The target was a DUF2158 domain-containing protein from Alphaproteobacteria.

Target sequence (residues written without a prefix): MNETPWHMAYVEESKPDTYAPGAIVTLVTDGPDMAVIDHCAACNMVTVCWFDQNGYNEQVLPVEVLIDI

Starting antibody Fv (heavy chain H: and light chain L:, each numbered sequentially): VH: QVQLVQSGAEVKKPGSSVKVSCKASGGASNWQFASWVRQAPGQGLEWMGWILIKYGLTNYAQKFQGRVIITADESSNTAYMELNSLKSEDTAVYYCAKLNKLYGTSSDSADVFFMNIWGQGTMVTVSS VL: DIVLTQTPLSLPVSLGDQASISCRSSQSLLDRKGNNSLHWYLQKPGQSPKLLIYKASDRASGVPDRFSGSGSGTDFTLKISRVEAEDLGVYFCSQSFQIKNITFGAGTKLELK

Here is the predicted structure of the unmutated complex.
């Protein structure tokens, strides 16, 4: 045995199914809380929306910049 | 199977800067977040910041804001940490890590982050 | 900052002993979905830290089942059912509940009596 199993301990990368419509996400840096409208897993893009003082907002963002809260 | 290999040890004078590199192999296409952590001799771990490699977005710990610059070169699967205006208390081993985002599995799940794979460390000594 | 307080700071053991390490957070690490963003790392002598437990209780792949994590909210425990020589080193808890301000506990040194 060349090495013990656990010195190579790691977690397999998870691949998201998709964020479901209605999931609440925000930016990994700073940003508003946003609701998911649609998640295109094939294109790695998430359509999100939120309301603020200027009204309704909608954007398409790469999944990597989001975190589910 | 991802390995993170860091640049070699450095000896620096106070007031100078250091730039440590960290290169991923064996799985580089899925390295999304690079995190930097340091450990002074005989001390604990101190998070410095991370970068979302693909988009260059960074977060820095407040203690290092203004002195640390974390960058990355996606094409070479290399992350960098530059620490400016070095002081003797900056003497430490500097680690890079692959910060994993574990996605939730439904609208009822939240994402979780943790440092999955760590580099071997780079000793930086600041002496007058 | 979320402060993580580990106790004890030093834990002398004999091989084969059970060991228990505590990590207490200054605020809850429980998200709205019931996950705790509390993780355990082991730094063996002369090595870099390695992931041991994530989400309070999930073992990383390859970690022996003698390691178990438990707790929720503010109080967390790492247990080793039978200490082996390869388990010696410093154990750190860490939180990523605040992804923009990750913090670590001060560490618990598991060492032979």
């Amino acid at each position: 045995m060349n090495e013990t199993p656990w010195h190579m301990a790691y977690v397999e990368e998870s691949k998201p199914d998709t964020y479901a419509p209605g999931a609440i996400v925000t930016l990994v840096t700073d940003g508003p809380d946003m609701a998911v409208i649609d998640h295109c897993a094939a294109c790695n893009m998430v359509t999100v929306c939120w309301f603020d003082q200027n009204g309704y907002n909608e954007q398409v963002l790469p999944v990597e910049v989001l975190i589910d809260i | 199977q991802v390995q993170l290999v860091q640049s070699g040890a450095e000896v620096k004078k106070p007031g100078s800067s250091v730039k440590v590199s960290c290169k991923a192999s064996g799985g580089a296409s899925n390295w999304q977040f690079a995190s930097w952590v340091r450990q002074a001799p005989g001390q604990g771990l101190e998070w410095m910041g991370w970068i979302l490699i693909k988009y260059g977005l960074t977060n820095y710990a407040q203690k290092f804001q203004g002195r640390v610059i974390i960058t990355a070169d996606e094409s070479s699967n290399t992350a960098y940490m530059e620490l400016n205006s070095l002081k003797s208390e900056d003497t430490a081993v500097y680690y890079c890590a692959k910060l994993n985002k574990l996605y939730g599995t439904s609208s009822d799940s939240a994402d979780v982050f943790f440092m999955n794979i760590w580099g071997q460390g780079t000793m930086v000594t600041v002496s007058s | 900052d979320i402060v993580l307080t580990q106790t004890p700071l030093s834990l002398p053991v004999s091989l084969g002993d059970q060991a228990s390490i505590s990590c207490r957070s200054s605020q809850s690490l429980l998200d709205r979905k019931g996950n705790n963003s509390l993780h355990w790392y082991l730094q063996k002598p002369g090595q870099s830290p390695k992931l041991l437990i994530y989400k309070a209780s999930d073992r990383a792949s390859g970690v022996p089942d003698r390691f178990s994590g438990s707790g929720s909210g503010t109080d967390f425990t790492l247990k080793i059912s039978r200490v082996e020589a390869e388990d010696l080193g410093v154990y750190f808890c860490s939180q990523s509940f605040q992804i923009k301000n990750i913090t670590f506990g001060a560490g618990t040194k598991l060492e032979l009596k």

All structures and outcomes described here were predicted by a model, and none was measured in an experiment.

In step 1, H:N59W/H:N100G within the binding region was predicted to favor binding to the target. In CDR-H2, H:N59 had hydrogen-bonded to the backbone of V28, whereas the tryptophan lay against T29 and D30, probably covering more of that loop. In CDR-H3, H:N100 had only grazed V11 and E13. With glycine there, H:L102 reached V11 and H:N116 bonded to E13, although H:K101 lost its bond to the V63 backbone. The effects of the two edits could not be separated, and both passed into the parent, the best design so far.

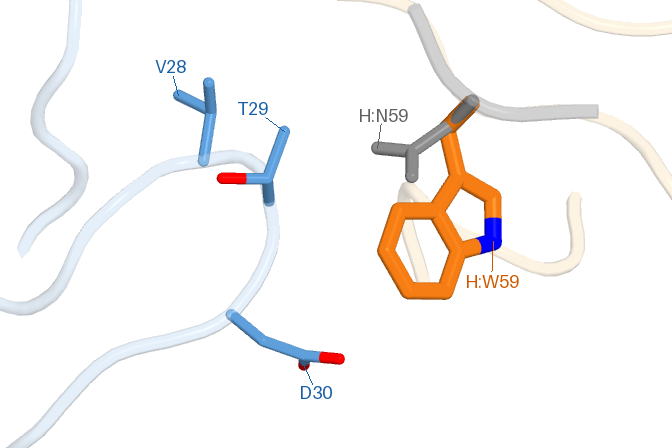
H:N59W beside V28, T29 and D30, with the old side chain in gray, the new one in orange and target residues in blue. Throughout, dashed lines are the polar contacts of just the one model drawn; a bond that most other predictions lack is treated as absent in the text.

In step 2, the H:A110S/L:A60V variant's predicted affinity was maintained. H:S110 skimmed D68 just as the alanine had. In CDR-L2, L:V60 extended the alanine's contact with Y10 to A9 and V11, but neighboring L:S61 lost its backbone hydrogen bond with Y10, and H:K101 its bond to Y19. The extra packing may have been offset by these losses. The parent was unchanged.

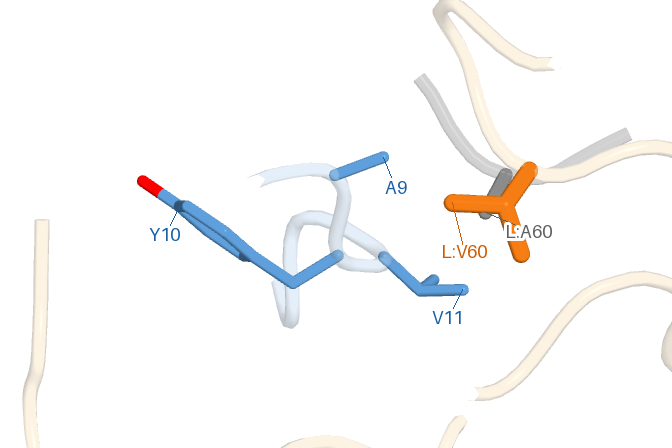
L:A60V with target residues A9, Y10 and V11.

Step 3 modified the binder through H:L102Y/H:D111Y, and its computed affinity fell. H:L102 had rested on V11, while its replacement only brushed S14. H:Y111 still bonded to Y19 and packed against it, but gave up the aspartate's hydrogen bonds with D68. Removing a negative charge from beside D68 might have been expected to help, so the lost contacts probably mattered more than that repulsion. Neither edit was kept.

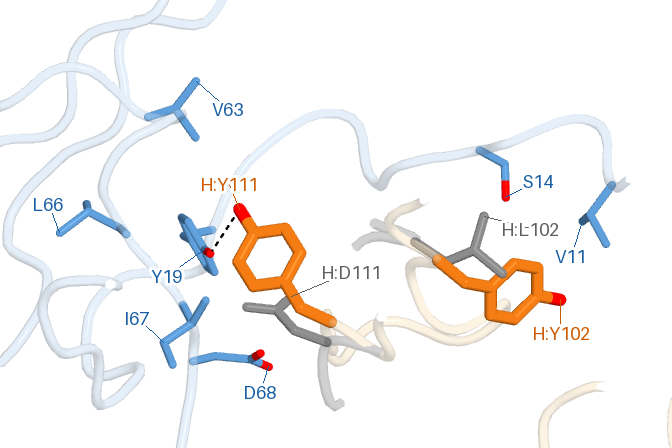
H:L102Y/H:D111Y among target residues including V11, S14, Y19 and D68.

Upon H:K101R/L:K100H in step 4, the complex was predicted to form more readily. H:K101 had hydrogen-bonded to Y19 and the L66 backbone. The arginine bonded to the backbones of both E64 and L66, and to E13 through its own backbone. Its broad guanidinium group is well suited to bridging carbonyl oxygens. In CDR-L3, L:H100 traded the lysine's salt bridge with D30 and contacts with T29 for a bond to the V28 backbone and packing against D30. Either edit could have supplied the gain, and both entered the parent.

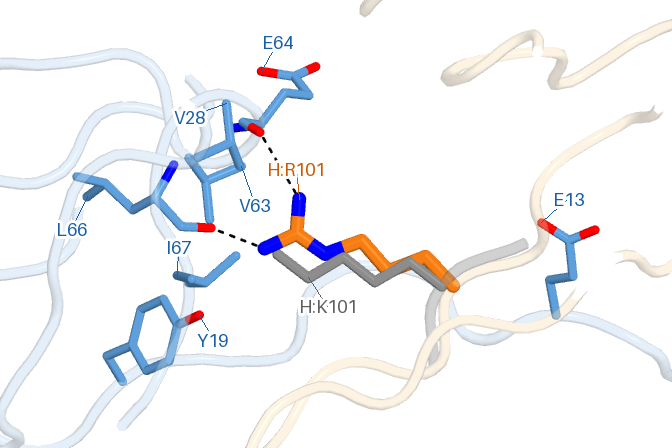
H:K101R among target residues including E13, Y19, E64 and L66.

In step 5, H:L52R/H:S109N was predicted to disfavor binding strongly. H:L52 in CDR-H2 had sat against E64 and V65 on a short target helix. The arginine formed a salt bridge with E64 but no longer touched V65, while H:N109 in CDR-H3 stayed at the fringe of D68, like the serine. The likelier cause was the exchange of a hydrophobic contact for a charge that is costly to bury. The parent stood.

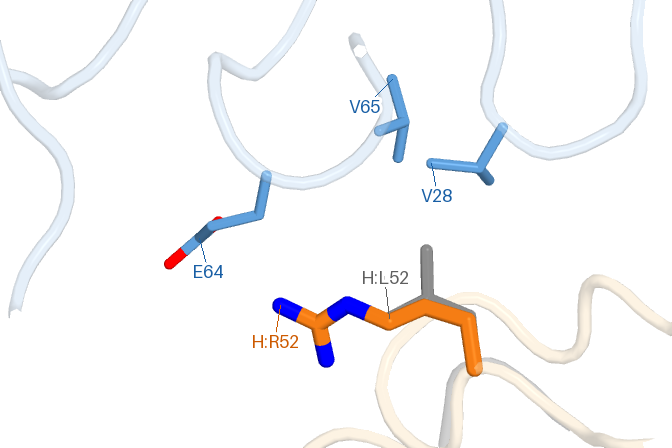
H:L52R with target residues V28, E64 and V65.

In step 6, the H:F33Y/H:A110S variant's modelled affinity increased. H:F33 in CDR-H1 had leaned on V28, and the tyrosine, with its added hydroxyl, instead hydrogen-bonded to the E64 backbone. H:S110 lost the alanine's faint touch on D68. Elsewhere, H:T105 met Y19, L:S61 packed against Y10, and L:R32 formed a salt bridge with D68. Since H:A110S had also been part of the neutral step 2, the tyrosine was the more plausible source of the gain, though it was never tried alone. Both edits were carried forward.

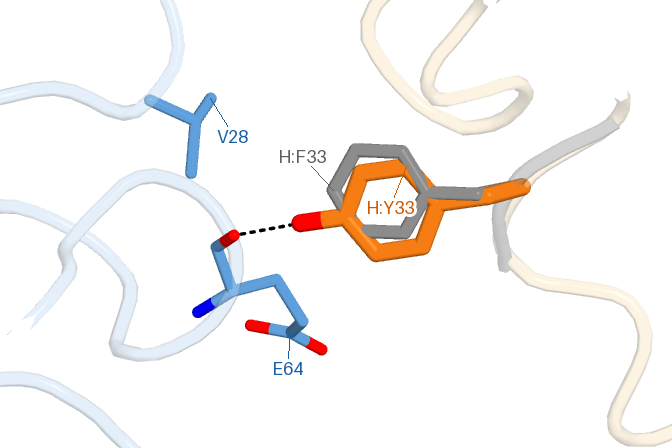
H:F33Y with target residues V28 and E64.

Step 7 altered CDR-L1 through L:R32K/L:N35D, and predicted affinity held steady. L:R32 had paired with D68 and held the terminal I69 through packing and a bond to its backbone. The lysine kept none of this, and neither L:N35 nor L:D35 engaged the target. The arginine's contacts apparently contributed little, perhaps because a chain end tends to be mobile and exposed to water. The parent was retained.

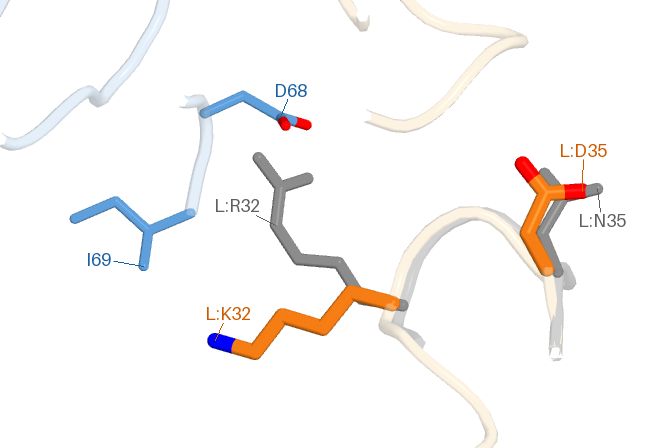
L:R32K/L:N35D with target residues D68 and I69.

Upon H:S109D/L:R32K in step 8, the modelled complex formed as readily as the parent's. L:K32 again let go of D68 and I69, and H:D109, like the serine before it, made no lasting contact. A salt bridge appeared between H:K54 and E64, away from both edits. An extra negative charge seemed tolerable in this part of CDR-H3, but the edits were not adopted.

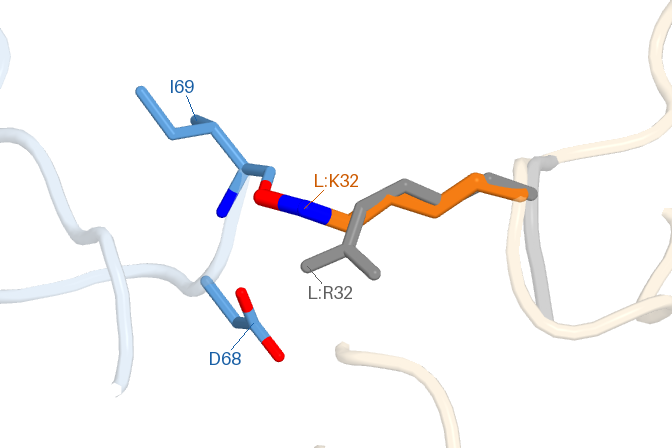
L:R32K with target residues D68 and I69.

In step 9, H:M115F/L:R32K had a neutral influence on predicted binding. Neither H:M115 nor H:F115 in CDR-H3 held on to the target, so the aromatic ring added nothing to the interface. The contacts of L:R32 with D68 and I69 disappeared with no gain elsewhere, further suggesting that they were dispensable. The parent stayed as it was.

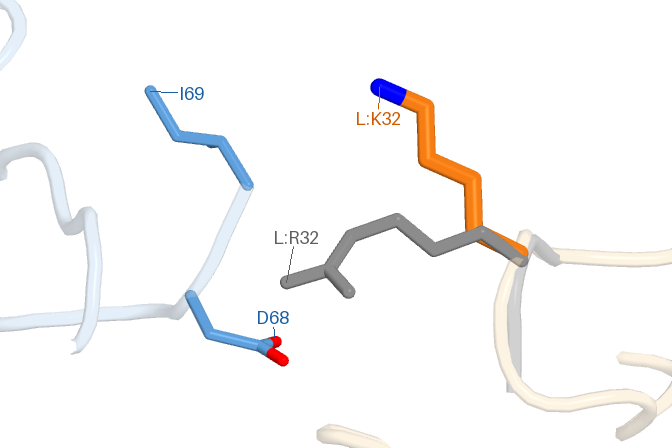
L:R32K shown alongside D68 and I69 of the target.

In step 10, the H:K98Y/H:F113S variant's predicted affinity decreased sharply. Both edits lay in CDR-H3. H:Y98 still reached E13, but with a hydrogen bond and packing in place of the lysine's salt bridge, and the small H:S113 left I67 without the phenylalanine's cover. The bonds from H:Y33 to the E64 backbone and from H:R101 to Y19, both present in the parent, also broke. Losing a charge pair and a hydrophobic contact together probably unsettled the wider site, though the share of each was unknown. The edits were discarded.

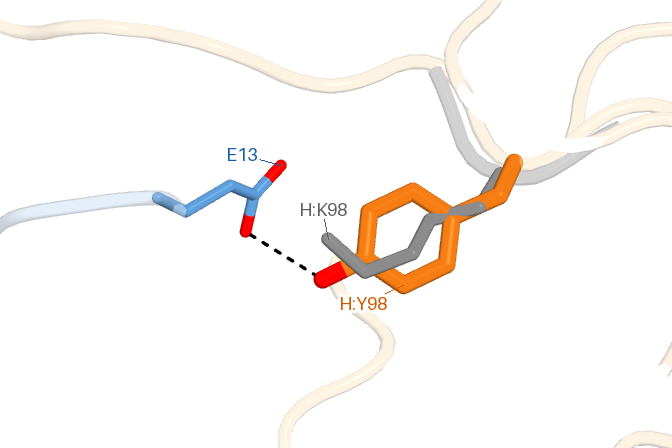
H:K98Y with target residue E13.

Step 11 changed the binder through L:R32K/L:S96T, and its computed affinity held steady. This time the lysine preserved the packing and backbone bond with I69, losing only the salt bridge with D68. L:T96 in CDR-L3 stayed out of contact, as the serine had, and H:K54 paired with E64. These conservative swaps seemed to leave the important contacts alone, and the parent remained in place.

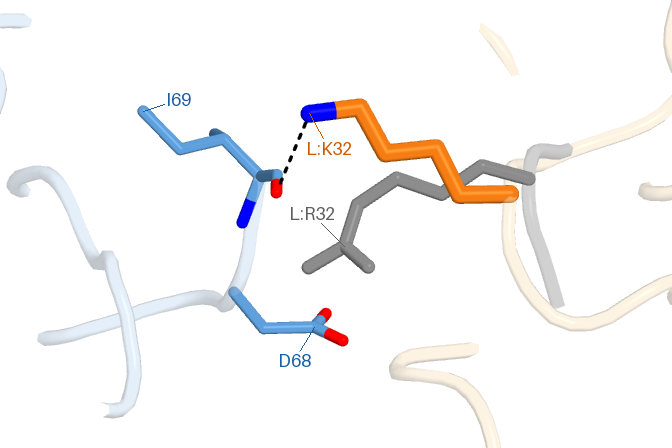
L:R32K near target residues D68 and I69.

Upon H:S107E/L:S96T in step 12, the complex was expected to form as readily as before. Neither H:S107 in CDR-H3 nor L:S96 had a stable partner on the target, and their replacements found none. The H:K54 salt bridge with E64 appeared again without evident benefit. Neither edit was taken up.

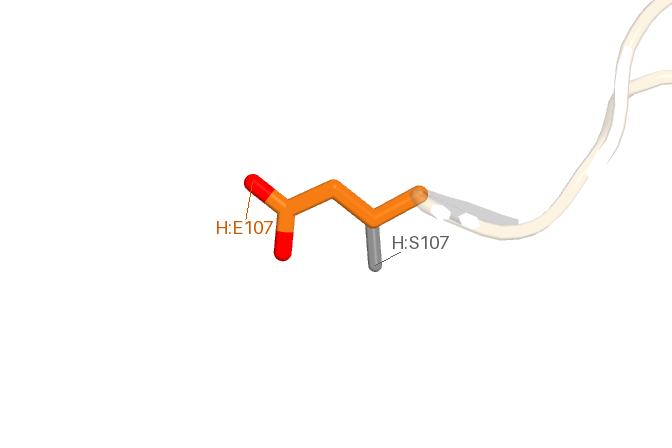
H:S107E, with no target residue near enough to be drawn.

In step 13, H:L52K/L:A60V within the binding region was predicted to disfavor binding. H:K52 stayed against E64 but lost the leucine's contact with V65, while L:V60 again spread from Y10 to A9 and V11. H:R101 lost its bond to Y19 and H:Y103 left V63, and new polar contacts from H:K54, H:Y55 and H:T105 did not appear to compensate. Given that L:A60V had been tolerated in step 2 and H:R52 had also abandoned V65, replacing the leucine was the probable cause. The parent was kept.

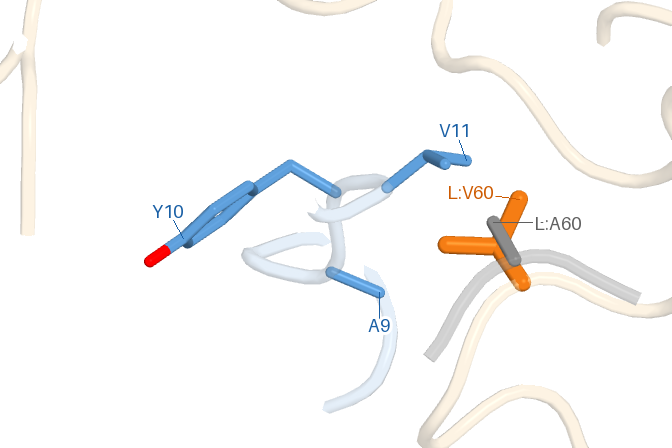
L:A60V beside target residues A9, Y10 and V11.

In step 14, the L:R32K/L:N101S variant's modelled affinity was maintained. L:K32 held I69 as the arginine had, without the salt bridge to D68. In CDR-L3, neither L:N101 nor the smaller serine made a persistent contact, which likely explained the tolerance there. The parent did not change.

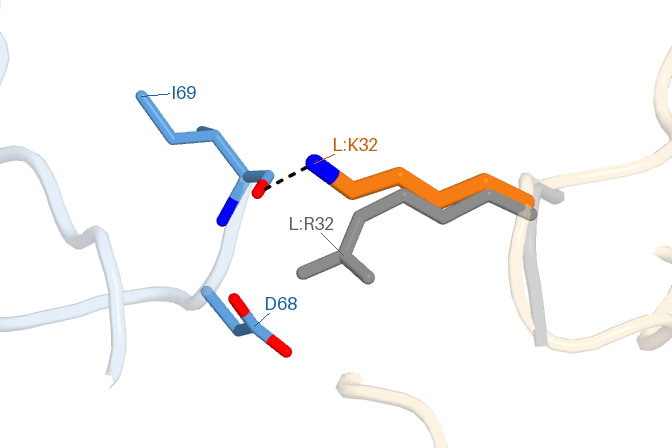
L:R32K with D68 and I69 of the target.

Step 15 modified the binder through H:W59N/H:R101H, and its predicted affinity fell steeply. The restored H:N59 bonded to the V28 backbone again, giving up the tryptophan's packing on T29 and D30. H:H101 only grazed E13, S14 and I67, where the arginine had hydrogen-bonded to E13, Y19 and the backbones of E64 and L66. Histidine was probably too short to span that network. H:Y33, H:L52 and H:Y103 also lost contacts with the helix. The fall could not be assigned to one edit, and both were dropped.

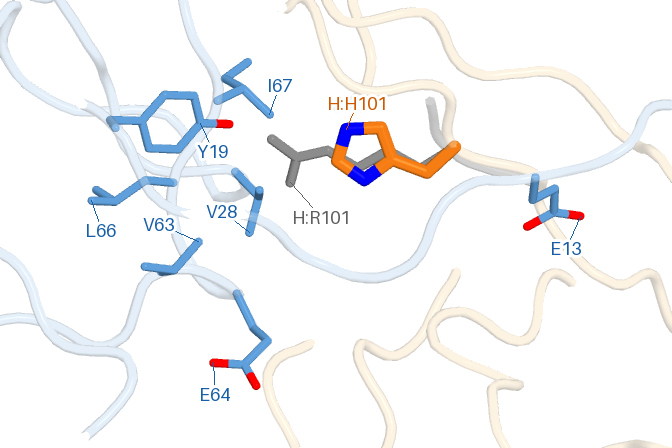
H:R101H among target residues including E13, Y19, E64, L66 and I67.

The best design overall was the parent made in step 6, carrying H:F33Y/H:N59W/H:N100G/H:K101R/H:A110S/L:K100H. It was predicted to bind far better than the starting design, with moderate confidence in the modelled interface.

Final sequence: VH: QVQLVQSGAEVKKPGSSVKVSCKASGGASNWQYASWVRQAPGQGLEWMGWILIKYGLTWYAQKFQGRVIITADESSNTAYMELNSLKSEDTAVYYCAKLGRLYGTSSDSSDVFFMNIWGQGTMVTVSS VL: DIVLTQTPLSLPVSLGDQASISCRSSQSLLDRKGNNSLHWYLQKPGQSPKLLIYKASDRASGVPDRFSGSGSGTDFTLKISRVEAEDLGVYFCSQSFQIHNITFGAGTKLELK

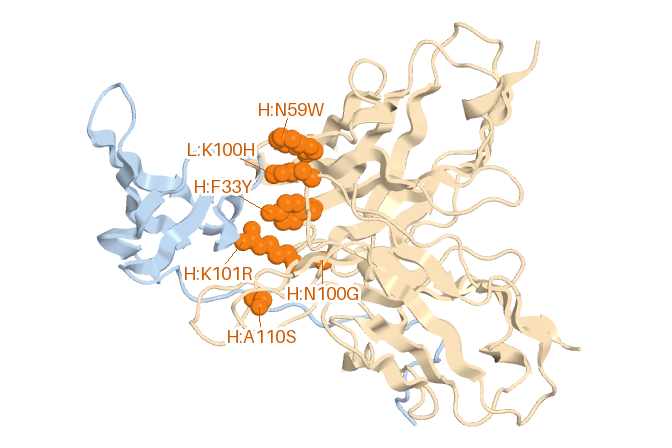
The whole final complex, with the target in pale blue, the binder in pale orange and side chains that differ from the start as orange spheres.

The predictions favored a binder that gripped the target's V63 to I67 stretch with both backbone hydrogen bonds and hydrophobic packing. That meant long-reaching donors at H:R101 and H:Y33, a nonpolar H:L52 against V65 and an aromatic H:F113 against I67. Around this core, the preferred design had positive H:K98 opposite E13, a small acceptor at H:D111 for Y19 and the D68 backbone, and rings at H:W59 and L:H100 on the V28 to D30 loop. These preferences were inferred from paired edits. The light-chain framework also cradled W6, though no edit tested that contact.

The predictions argued against long positive side chains in place of H:L52, even with acidic E64 nearby, and against the pairs H:K98Y/H:F113S, H:L102Y/H:D111Y and H:W59N/H:R101H. They offered little reason to enlarge L:A60, to swap L:R32 for lysine, or to edit residues out of contact, such as H:S107, H:M115 and L:S96.